The starting design was a nanobody that lay across the helices of a Fido domain-containing protein from Bacilli, making most of its contacts through CDR3.

Target sequence: MTKFLTEKEIITLNYLVIKKYTPLEEIRVKEPGLLESAVYRPQQSVFGEGAYPSIWLKAAALYESLAKNHPFAGGNKRTSFIALYQFLWINGYQLRADEKEAEDFTVHMVKKKPPLLLEEIAEWIEKYAERRF

Starting nanobody: EVQLVESGGGVVQPGGSLRLSCAASGFTTDPDLMYWYRQAAGIERELIARISDDGPPEYVDSVKGRFTISRDNSENTMYLQMNSLRAEDTGLYYCAALVLEDYGFYFSNYWGQGTLVTVSS

Structure prediction before any mutation:
């Protein structure tokens, strides 16, 4: 059974990344509704079935939404990636992308026009994920 | 080498108490967030408590009021005081840590090996 991060957990991750990397940025949930939307997207149903049947699609949904919805005053890209990392970790996987690969992909996902398909994001995630337990 | 080593597990009767310890070694910087997870037979690991270096501890509803997480940075040790234990608390208890690395988009998670808690009459 898939484990999901809560809004509180993701707010904590945003606090930690700002405190560590950009401590002069404001720590605040800017758009609470957009945060809720991003956090619950992996669990959404369409026509009585899960919209994101694989763990990779669920991870991609969370990661994309946090990065693009901008629910926080700052740190949205870093928060999206650490949330992806933590989501995989609590489900028994470790994401093994190095720092440059992770940052480059996060920027690419946010900036690409037309947007990447969710399946493309999920494939990137699966490529770098290793089973831990 | 970074290690998290749990101890203090054992067999206890319902209503009893145990104190778990997680000794941390090999970290170049203190973890930003530390956790206790548990895993009952046939179930996935579940978060039960977490603590940062400067915020209040947080707990899941099933353990609030019974369990207390704390951290002693002078000994590099985190604790879980478990009171009023119930049969459903039986499982492997894992210490975990999150480190935000200096490299931007680089984070490290660590698991301990687990310590067994059995609550039975």
């Amino acid at each position: 059974m898939t484990k999901f991060l809560t809004e509180k957990e993701i707010i904590t991750l945003n606090y930690l990344v700002i405190k560590k990397y950009t401590p002069l940025e404001e720590i605040r949930v800017k758009e609470p509704g957009l945060l809720e939307s991003a956090v619950y997207r992996p669990q959404q149903s369409v026509f009585g079935e899960g919209a994101y049947p694989s763990i990779w699609l669920k991870a991609a949904a969370l990661y994309e939404s946090l990065a693009k919805n901008h629910p926080f005053a700052g740190g949205n890209k870093r928060t999206s990636f650490i949330a992806l990392y933590q989501f995989l970790w609590i489900n028994g996987y470790q994401l093994r992308a190095d720092e440059k690969e992770a940052e480059d992909f996060t920027v690419h996902m946010v900036k690409k026009k037309p947007p990447l398909l969710l399946e493309e994001i999920a494939e990137w995630i699966e490529k770098y994920a290793e089973r831990r337990f | 080498e970074v290690q998290l080593v749990e101890s203090g597990g054992g067999v206890v009767q319902p209503g009893g108490s145990l104190r778990l310890s997680c000794a941390a070694s090999g970290f170049t910087t203190d973890p930003d967030l530390m956790y206790w997870y548990r895993q009952a037979a046939g179930i996935e690991r579940e978060l039960i408590a977490r603590i940062s270096d400067d915020g209040p501890p947080e707990y899941v509803d099933s353990v609030k009021g019974r369990f207390t997480i704390s951290r002693d940075n002078s000994e590099n040790t985190m604790y879980l005081q478990m009171n009023s234990l119930r049969a459903e608390d039986t499982g492997l208890y894992y210490c975990a840590a999150l480190v935000l690395e200096d490299y931007g988009f680089y984070f490290s998670n660590y698991w301990g090996q687990g310590t067994l808690v059995t609550v039975s009459s």

Residues are numbered sequentially along each chain, not by an antibody scheme. All structures and binding effects described here were computed rather than observed.

CDR3 reached from target Leu16 and Tyr21 across to Trp89 and Glu103. CDR1 met target Leu16, Gln86 and Trp89, while CDR2 formed salt bridges with target Glu9 and Lys19.

## Round 1: position 98

The edit p.Leu98Asp replaced a CDR3 leucine resting against target Gln86. Taken on its own, it appeared to disfavor predicted binding strongly. No reliable pose emerged, possibly because burying a carboxylate is costly.

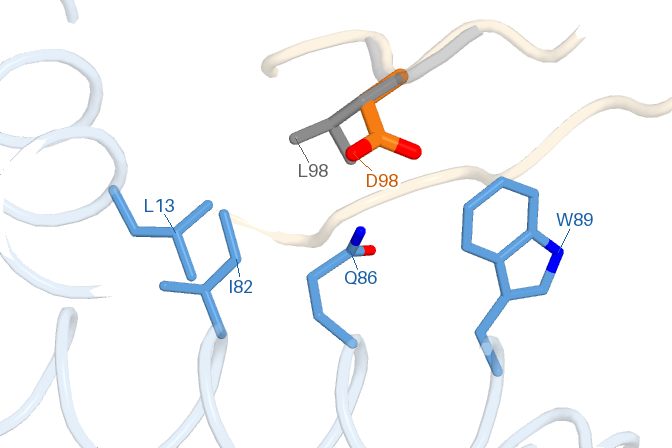
The edit p.Leu98Asp laid onto the parent pose, with the old side chain gray, the new one orange, and target Leu13, Ile82, Gln86 and Trp89 blue. Throughout, dashed lines are the polar contacts of just the one model drawn; some don't hold up in repeat predictions, and the text doesn't count them.

## Round 2: position 105

In CDR3, p.Phe105Tyr added a hydroxyl to a ring lying among target Lys77, Arg78, Phe81, Glu99, Ala102, Glu103 and Thr106. The variant showed a gain in predicted affinity and became the parent sequence, the basis for further edits. Tyrosine kept these neighbors except Lys77, and its hydroxyl may have suited the partly charged surroundings.

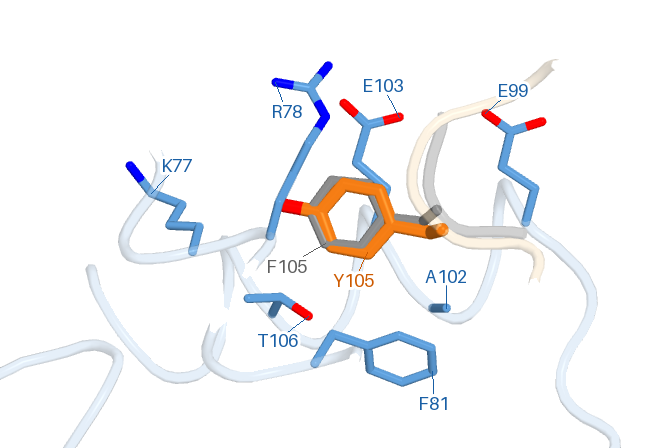
The edit p.Phe105Tyr among target Arg78, Phe81, Glu99 and Glu103.

## Round 3: positions 104 and 106

The CDR3 pair p.Gly104Lys + p.Tyr106His changed a glycine whose backbone hydrogen-bonded to target Glu99 and a tyrosine that grazed target Tyr21 and Glu99. Relative to the parent sequence, it raised modelled affinity and was kept. Lys104 lost the backbone bond but met target Tyr21 and formed a salt bridge with Glu103, while His106 leaned on target Glu99. Charge complementarity plausibly helped, though neither edit was tested alone.

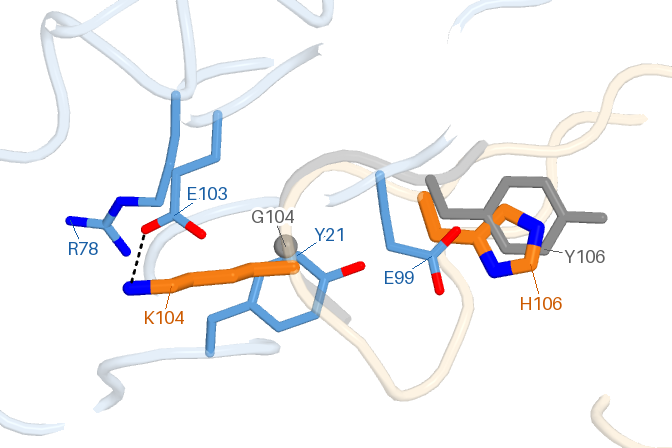
The edits p.Gly104Lys + p.Tyr106His with target Tyr21, Glu99 and Glu103.

## Round 4: positions 50 and 105

Before p.Arg50Tyr + p.Tyr105Ser, the CDR2 arginine paired with target Glu9 and hydrogen-bonded to Thr12, and the tyrosine lay beside target Phe81. Together, the edits appeared to favor predicted binding and were carried forward. Tyr50 covered target Glu9 and Thr12 and bonded to the Lys8 backbone. Ser105 hydrogen-bonded to target Arg78, while binder Lys104 lost its salt bridge. The new interactions may have outweighed the losses, but their contributions could not be separated.

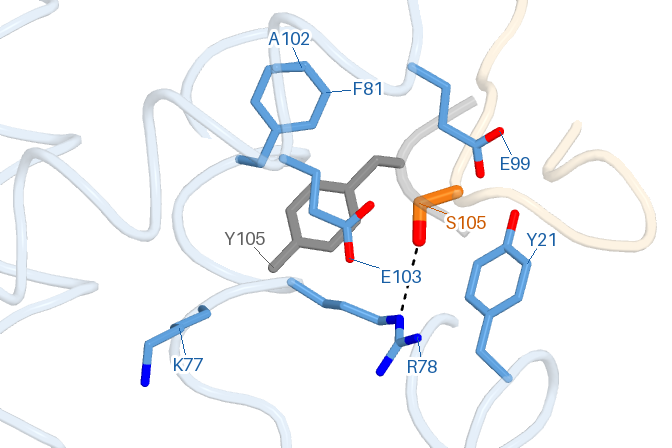
The edit p.Tyr105Ser with target Arg78, Phe81 and Glu103.

## Round 5: positions 100 and 110

In CDR3, p.Leu100Phe + p.Tyr110Ile altered a leucine nestled among target Leu16, Val17, Lys20, Tyr21 and Ile82, and a tyrosine skimming target Trp89. The variant showed a large loss in computed affinity. Both replacements kept those contacts, but binder Phe107 lost target Tyr21, suggesting crowding by the new ring.

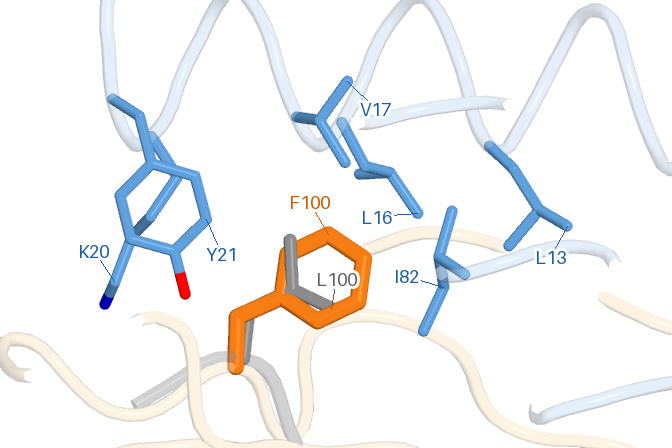
The edit p.Leu100Phe among target Leu16, Val17, Lys20, Tyr21 and Ile82.

## Round 6: positions 107 and 109

The pair p.Phe107Met + p.Asn109Ile replaced a CDR3 ring touching target Tyr21, Phe81, Ile82 and Tyr85, and an amide that hydrogen-bonded to target Gln86 beside Trp89. Against the parent sequence, it sharply lowered predicted affinity. No dependable pose was found, and losing either the ring or the amide could have been responsible.

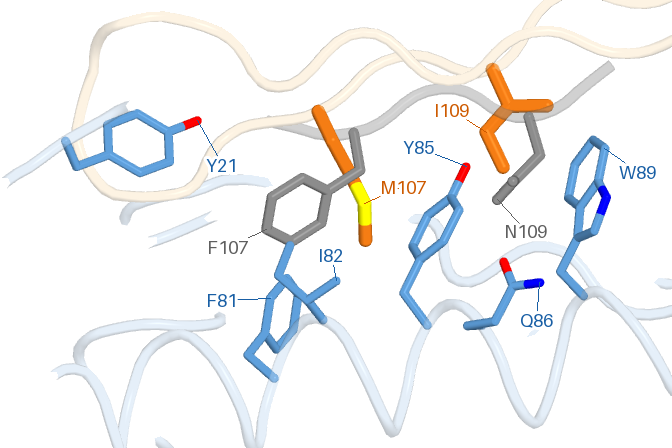
The edits p.Phe107Met + p.Asn109Ile with target Phe81, Tyr85, Gln86 and Trp89.

## Round 7: position 109

The edit p.Asn109Arg changed only the asparagine facing target Gln86 and Trp89. On its own, it was predicted to disfavor binding heavily. The nanobody could not be placed with confidence; a long, charged chain probably fitted poorly where a compact amide had sat.

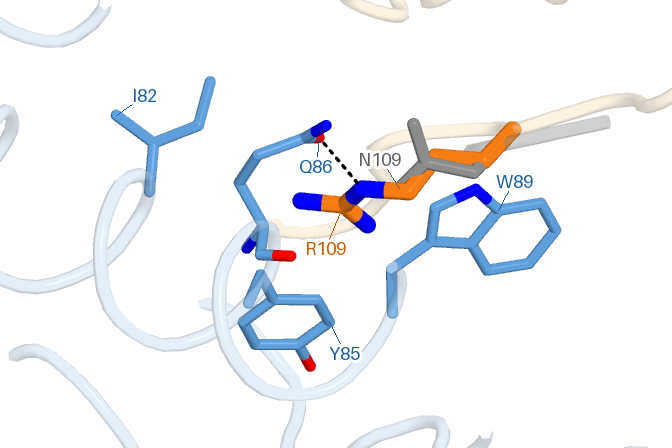
The edit p.Asn109Arg near target Tyr85, Gln86 and Trp89.

## Round 8: positions 29 and 104

The pair p.Thr29Ser + p.Lys104Tyr involved a CDR1 threonine brushing target Lys20 and a lysine then resting on target Glu99. The variant showed essentially no change in modelled affinity and was not adopted. Ser29 had no lasting contact and Tyr104 only grazed target Glu99, suggesting that neither position contributed much in this background.

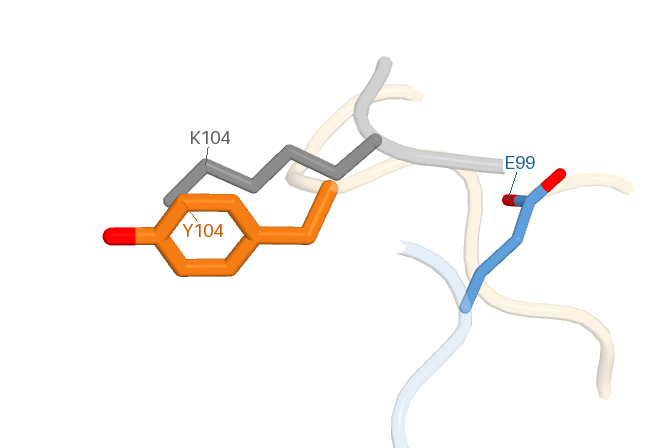
The edit p.Lys104Tyr beside target Glu99.

## Round 9: positions 103 and 105

In CDR3, p.Tyr103His + p.Ser105Arg replaced a tyrosine then lacking a stable partner and the serine bonded to target Arg78. Predicted affinity stayed near baseline, and the parent sequence stood. His103 remained free, while Arg105 formed a salt bridge with target Glu99, perhaps merely trading one polar contact for another.

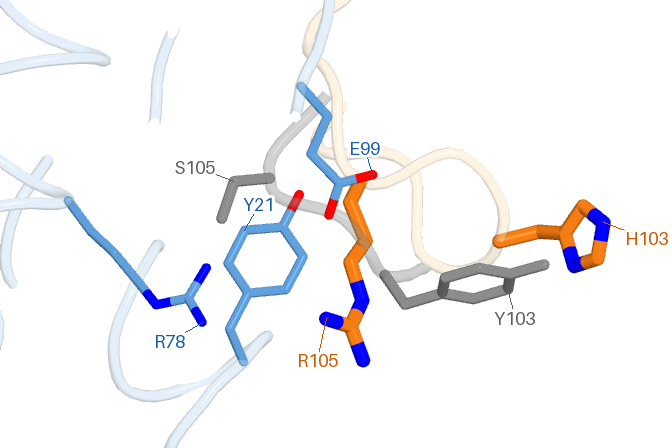
The edits p.Tyr103His + p.Ser105Arg with target Tyr21, Arg78 and Glu99.

## Round 10: positions 105 and 109

The edits p.Ser105Val + p.Asn109His changed hydrogen-bond partners of target Arg78 and Gln86, respectively. Together, they appeared to disfavor computed binding strongly. Val105 bonded through its backbone to target Glu99, and His109 still reached target Gln86 while touching Tyr85 and Trp89. However, binder Leu98 lost target Gln86 and binder Phe107 lost target Tyr21, so added bulk may have disturbed the neighbors.

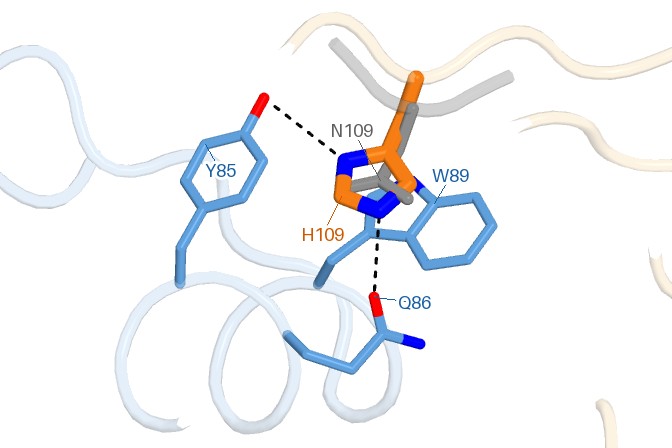
The edit p.Asn109His with target Tyr85, Gln86 and Trp89.

## Round 11: positions 101 and 103

Before p.Glu101Asp + p.Tyr103Leu, the CDR3 glutamate made a backbone hydrogen bond to target Tyr21 and the tyrosine was unengaged. The variant had about the same predicted affinity and was not kept. Asp101 preserved the bond and Leu103 found no partner, consistent with side chains that mattered little here.

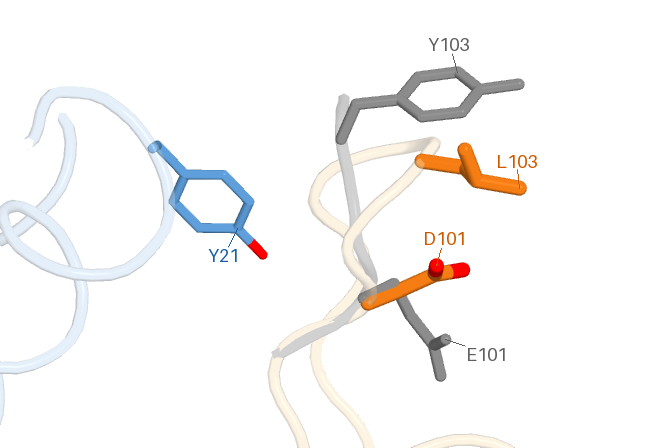
The edits p.Glu101Asp + p.Tyr103Leu near target Tyr21.

## Round 12: positions 100 and 108

The pair p.Leu100Phe + p.Ser108Phe enlarged the leucine beside target Val17 and Lys20, and a CDR3 serine just reaching target Tyr85. Compared with the parent sequence, it greatly lowered expected affinity. Phe100 lost the backbone bond to target Lys20, while Phe108 stayed peripheral. A second loss involving Phe100 suggested a site sized for leucine, although that edit was never isolated.

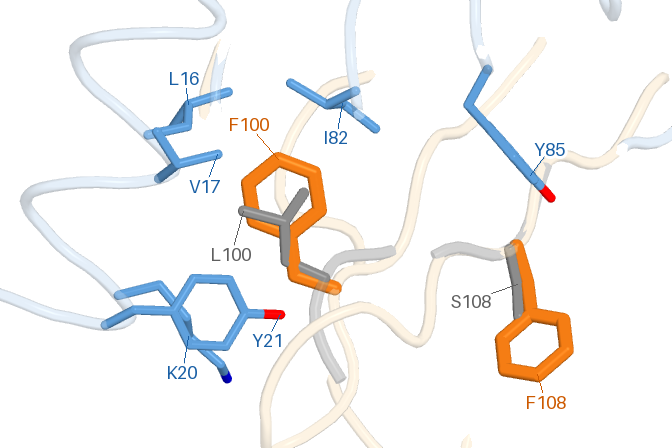
The edits p.Leu100Phe + p.Ser108Phe with target Val17, Lys20 and Tyr85.

## Round 13: positions 50 and 107

The edits p.Tyr50Arg + p.Phe107Ile removed one ring from target Glu9 and Thr12 and another from target Tyr21, Phe81, Ile82 and Tyr85. Jointly, they were predicted to disfavor binding severely. Arg50 regained its salt bridge, but Ile107 lost target Tyr21, Phe81 and the backbone bond to Tyr85. Since earlier parents had carried Arg50, the missing phenylalanine seemed the likelier cause.

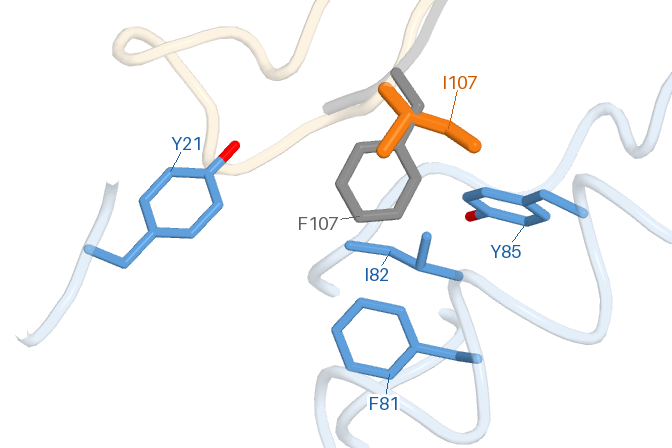
The edit p.Phe107Ile among target Tyr21, Phe81, Ile82 and Tyr85.

## Round 14: position 109

With p.Asn109Trp, an indole replaced the amide next to target Gln86 and Trp89. The variant showed a large loss in modelled affinity and no trustworthy pose. As with the other replacements here, the site seemed to prefer something small and polar.

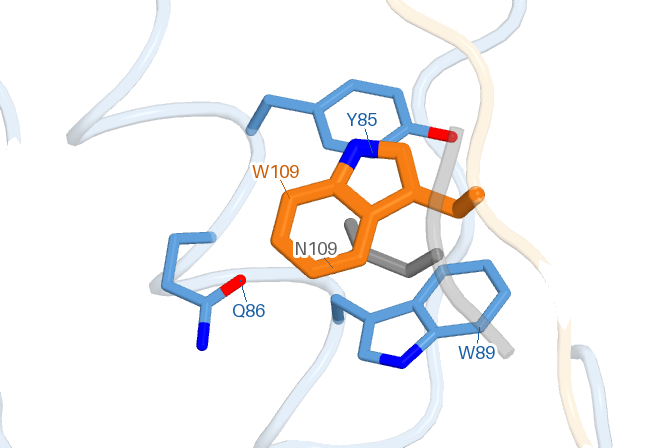
The edit p.Asn109Trp beside target Tyr85, Gln86 and Trp89.

## Round 15: positions 102 and 105

In CDR3, p.Asp102Tyr + p.Ser105Tyr replaced an aspartate paired with target Lys20 and the serine bonded to target Arg78. With the parent sequence as baseline, the pair raised predicted affinity and was adopted. Tyr102 only brushed target Tyr21, but Tyr105 settled against target Arg78, Phe81, Glu99, Ala102, Glu103 and Thr106. Binder Asp32 took over the salt bridge to target Lys20, so broad packing was probably restored at little electrostatic cost, though the edits were not separated.

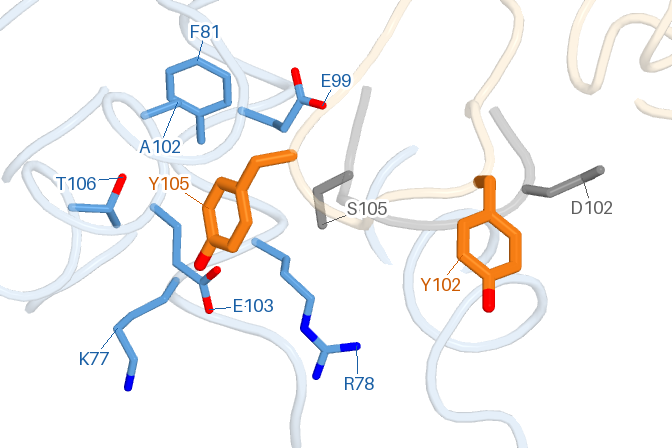
The edits p.Asp102Tyr + p.Ser105Tyr with target Arg78, Phe81, Glu99 and Glu103.

## Round 16: position 35

The edit p.Tyr35Ala shortened a CDR1 residue that hydrogen-bonded to target Gln86 and lay against Trp89. Taken alone, it appeared to disfavor computed binding strongly. Alanine kept neither contact, and binder Asp32 and Leu33 lost some packing, suggesting that the tyrosine also steadied its loop.

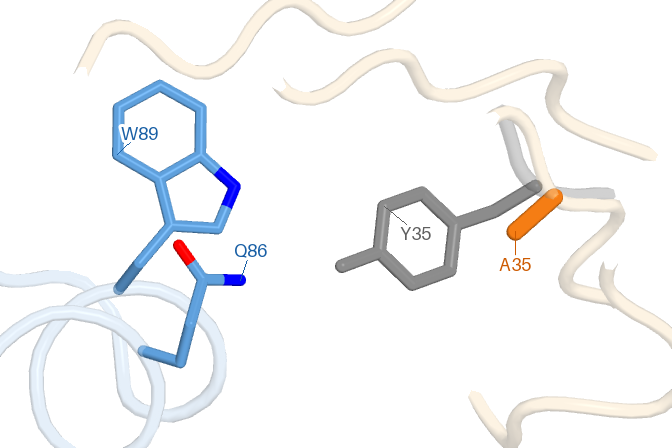
The edit p.Tyr35Ala with target Gln86 and Trp89.

## Round 17: positions 103 and 105

The pair p.Tyr103Gln + p.Tyr105Arg replaced one tyrosine now touching target Glu99 and another spanning the site around target Phe81. The variant showed a loss in predicted affinity. Gln103 had no stable partner, and Arg105 contacted target Tyr21 and Glu99 but approached the like-charged Arg78. Binder Lys104 also lost its salt bridge. Arginine had seemed tolerable in place of serine, so lost ring packing may have mattered more than repulsion.

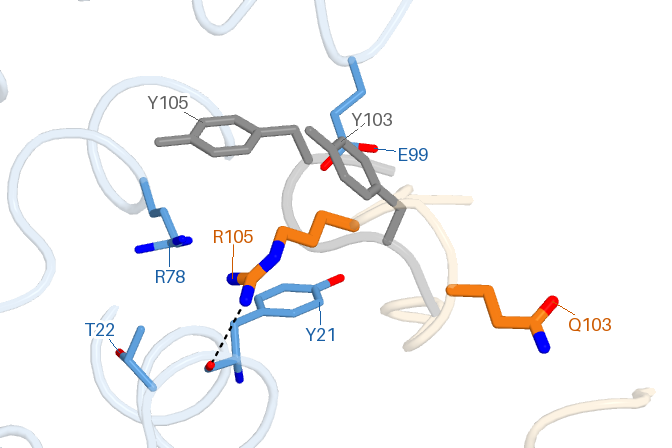
The edits p.Tyr103Gln + p.Tyr105Arg, with the old binder laid onto the new pose, near target Tyr21, Arg78 and Glu99.

## The resulting design

The best design came from round 15 and was predicted to bind far better than the start, with a confidently modelled interface. It carried p.Arg50Tyr + p.Asp102Tyr + p.Gly104Lys + p.Phe105Tyr + p.Tyr106His.

Final sequence: EVQLVESGGGVVQPGGSLRLSCAASGFTTDPDLMYWYRQAAGIERELIAYISDDGPPEYVDSVKGRFTISRDNSENTMYLQMNSLRAEDTGLYYCAALVLEYYKYHFSNYWGQGTLVTVSS

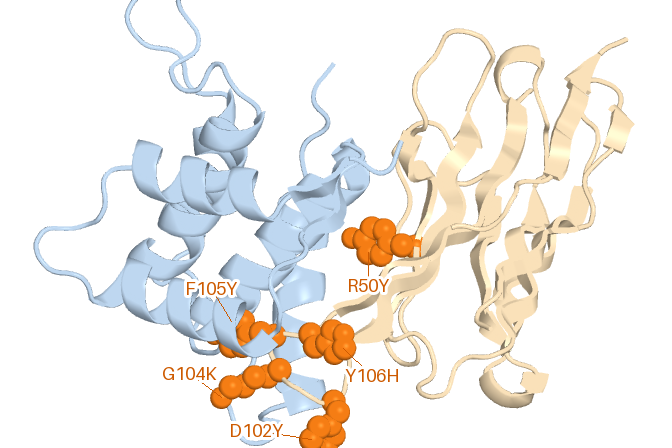
The final complex, with the target pale blue, the binder pale orange and side chains differing from the start as orange spheres.

The predictions favored preserving the binder's core. Around target Gln86 and Trp89, this meant a hydrogen-bonding aromatic at 35, leucine rather than an acid at 98, and a compact amide at 109. Paired edits also supported leucine at 100 and phenylalanine at 107, both against target Tyr21 and Ile82.

Beyond the core, they favored tyrosine at binder position 105, although serine appeared in one improved pair. Binder Tyr50, Tyr102, Lys104 and His106 were supported only in combination, with the lysine facing an acidic patch. Positions 29, 101 and, in some backgrounds, 103 tolerated change. The predictions argued against truncating Tyr35, placing an acid at 98, enlarging Leu100, removing the ring at 107 or replacing Asn109 with a bulkier or nonpolar residue.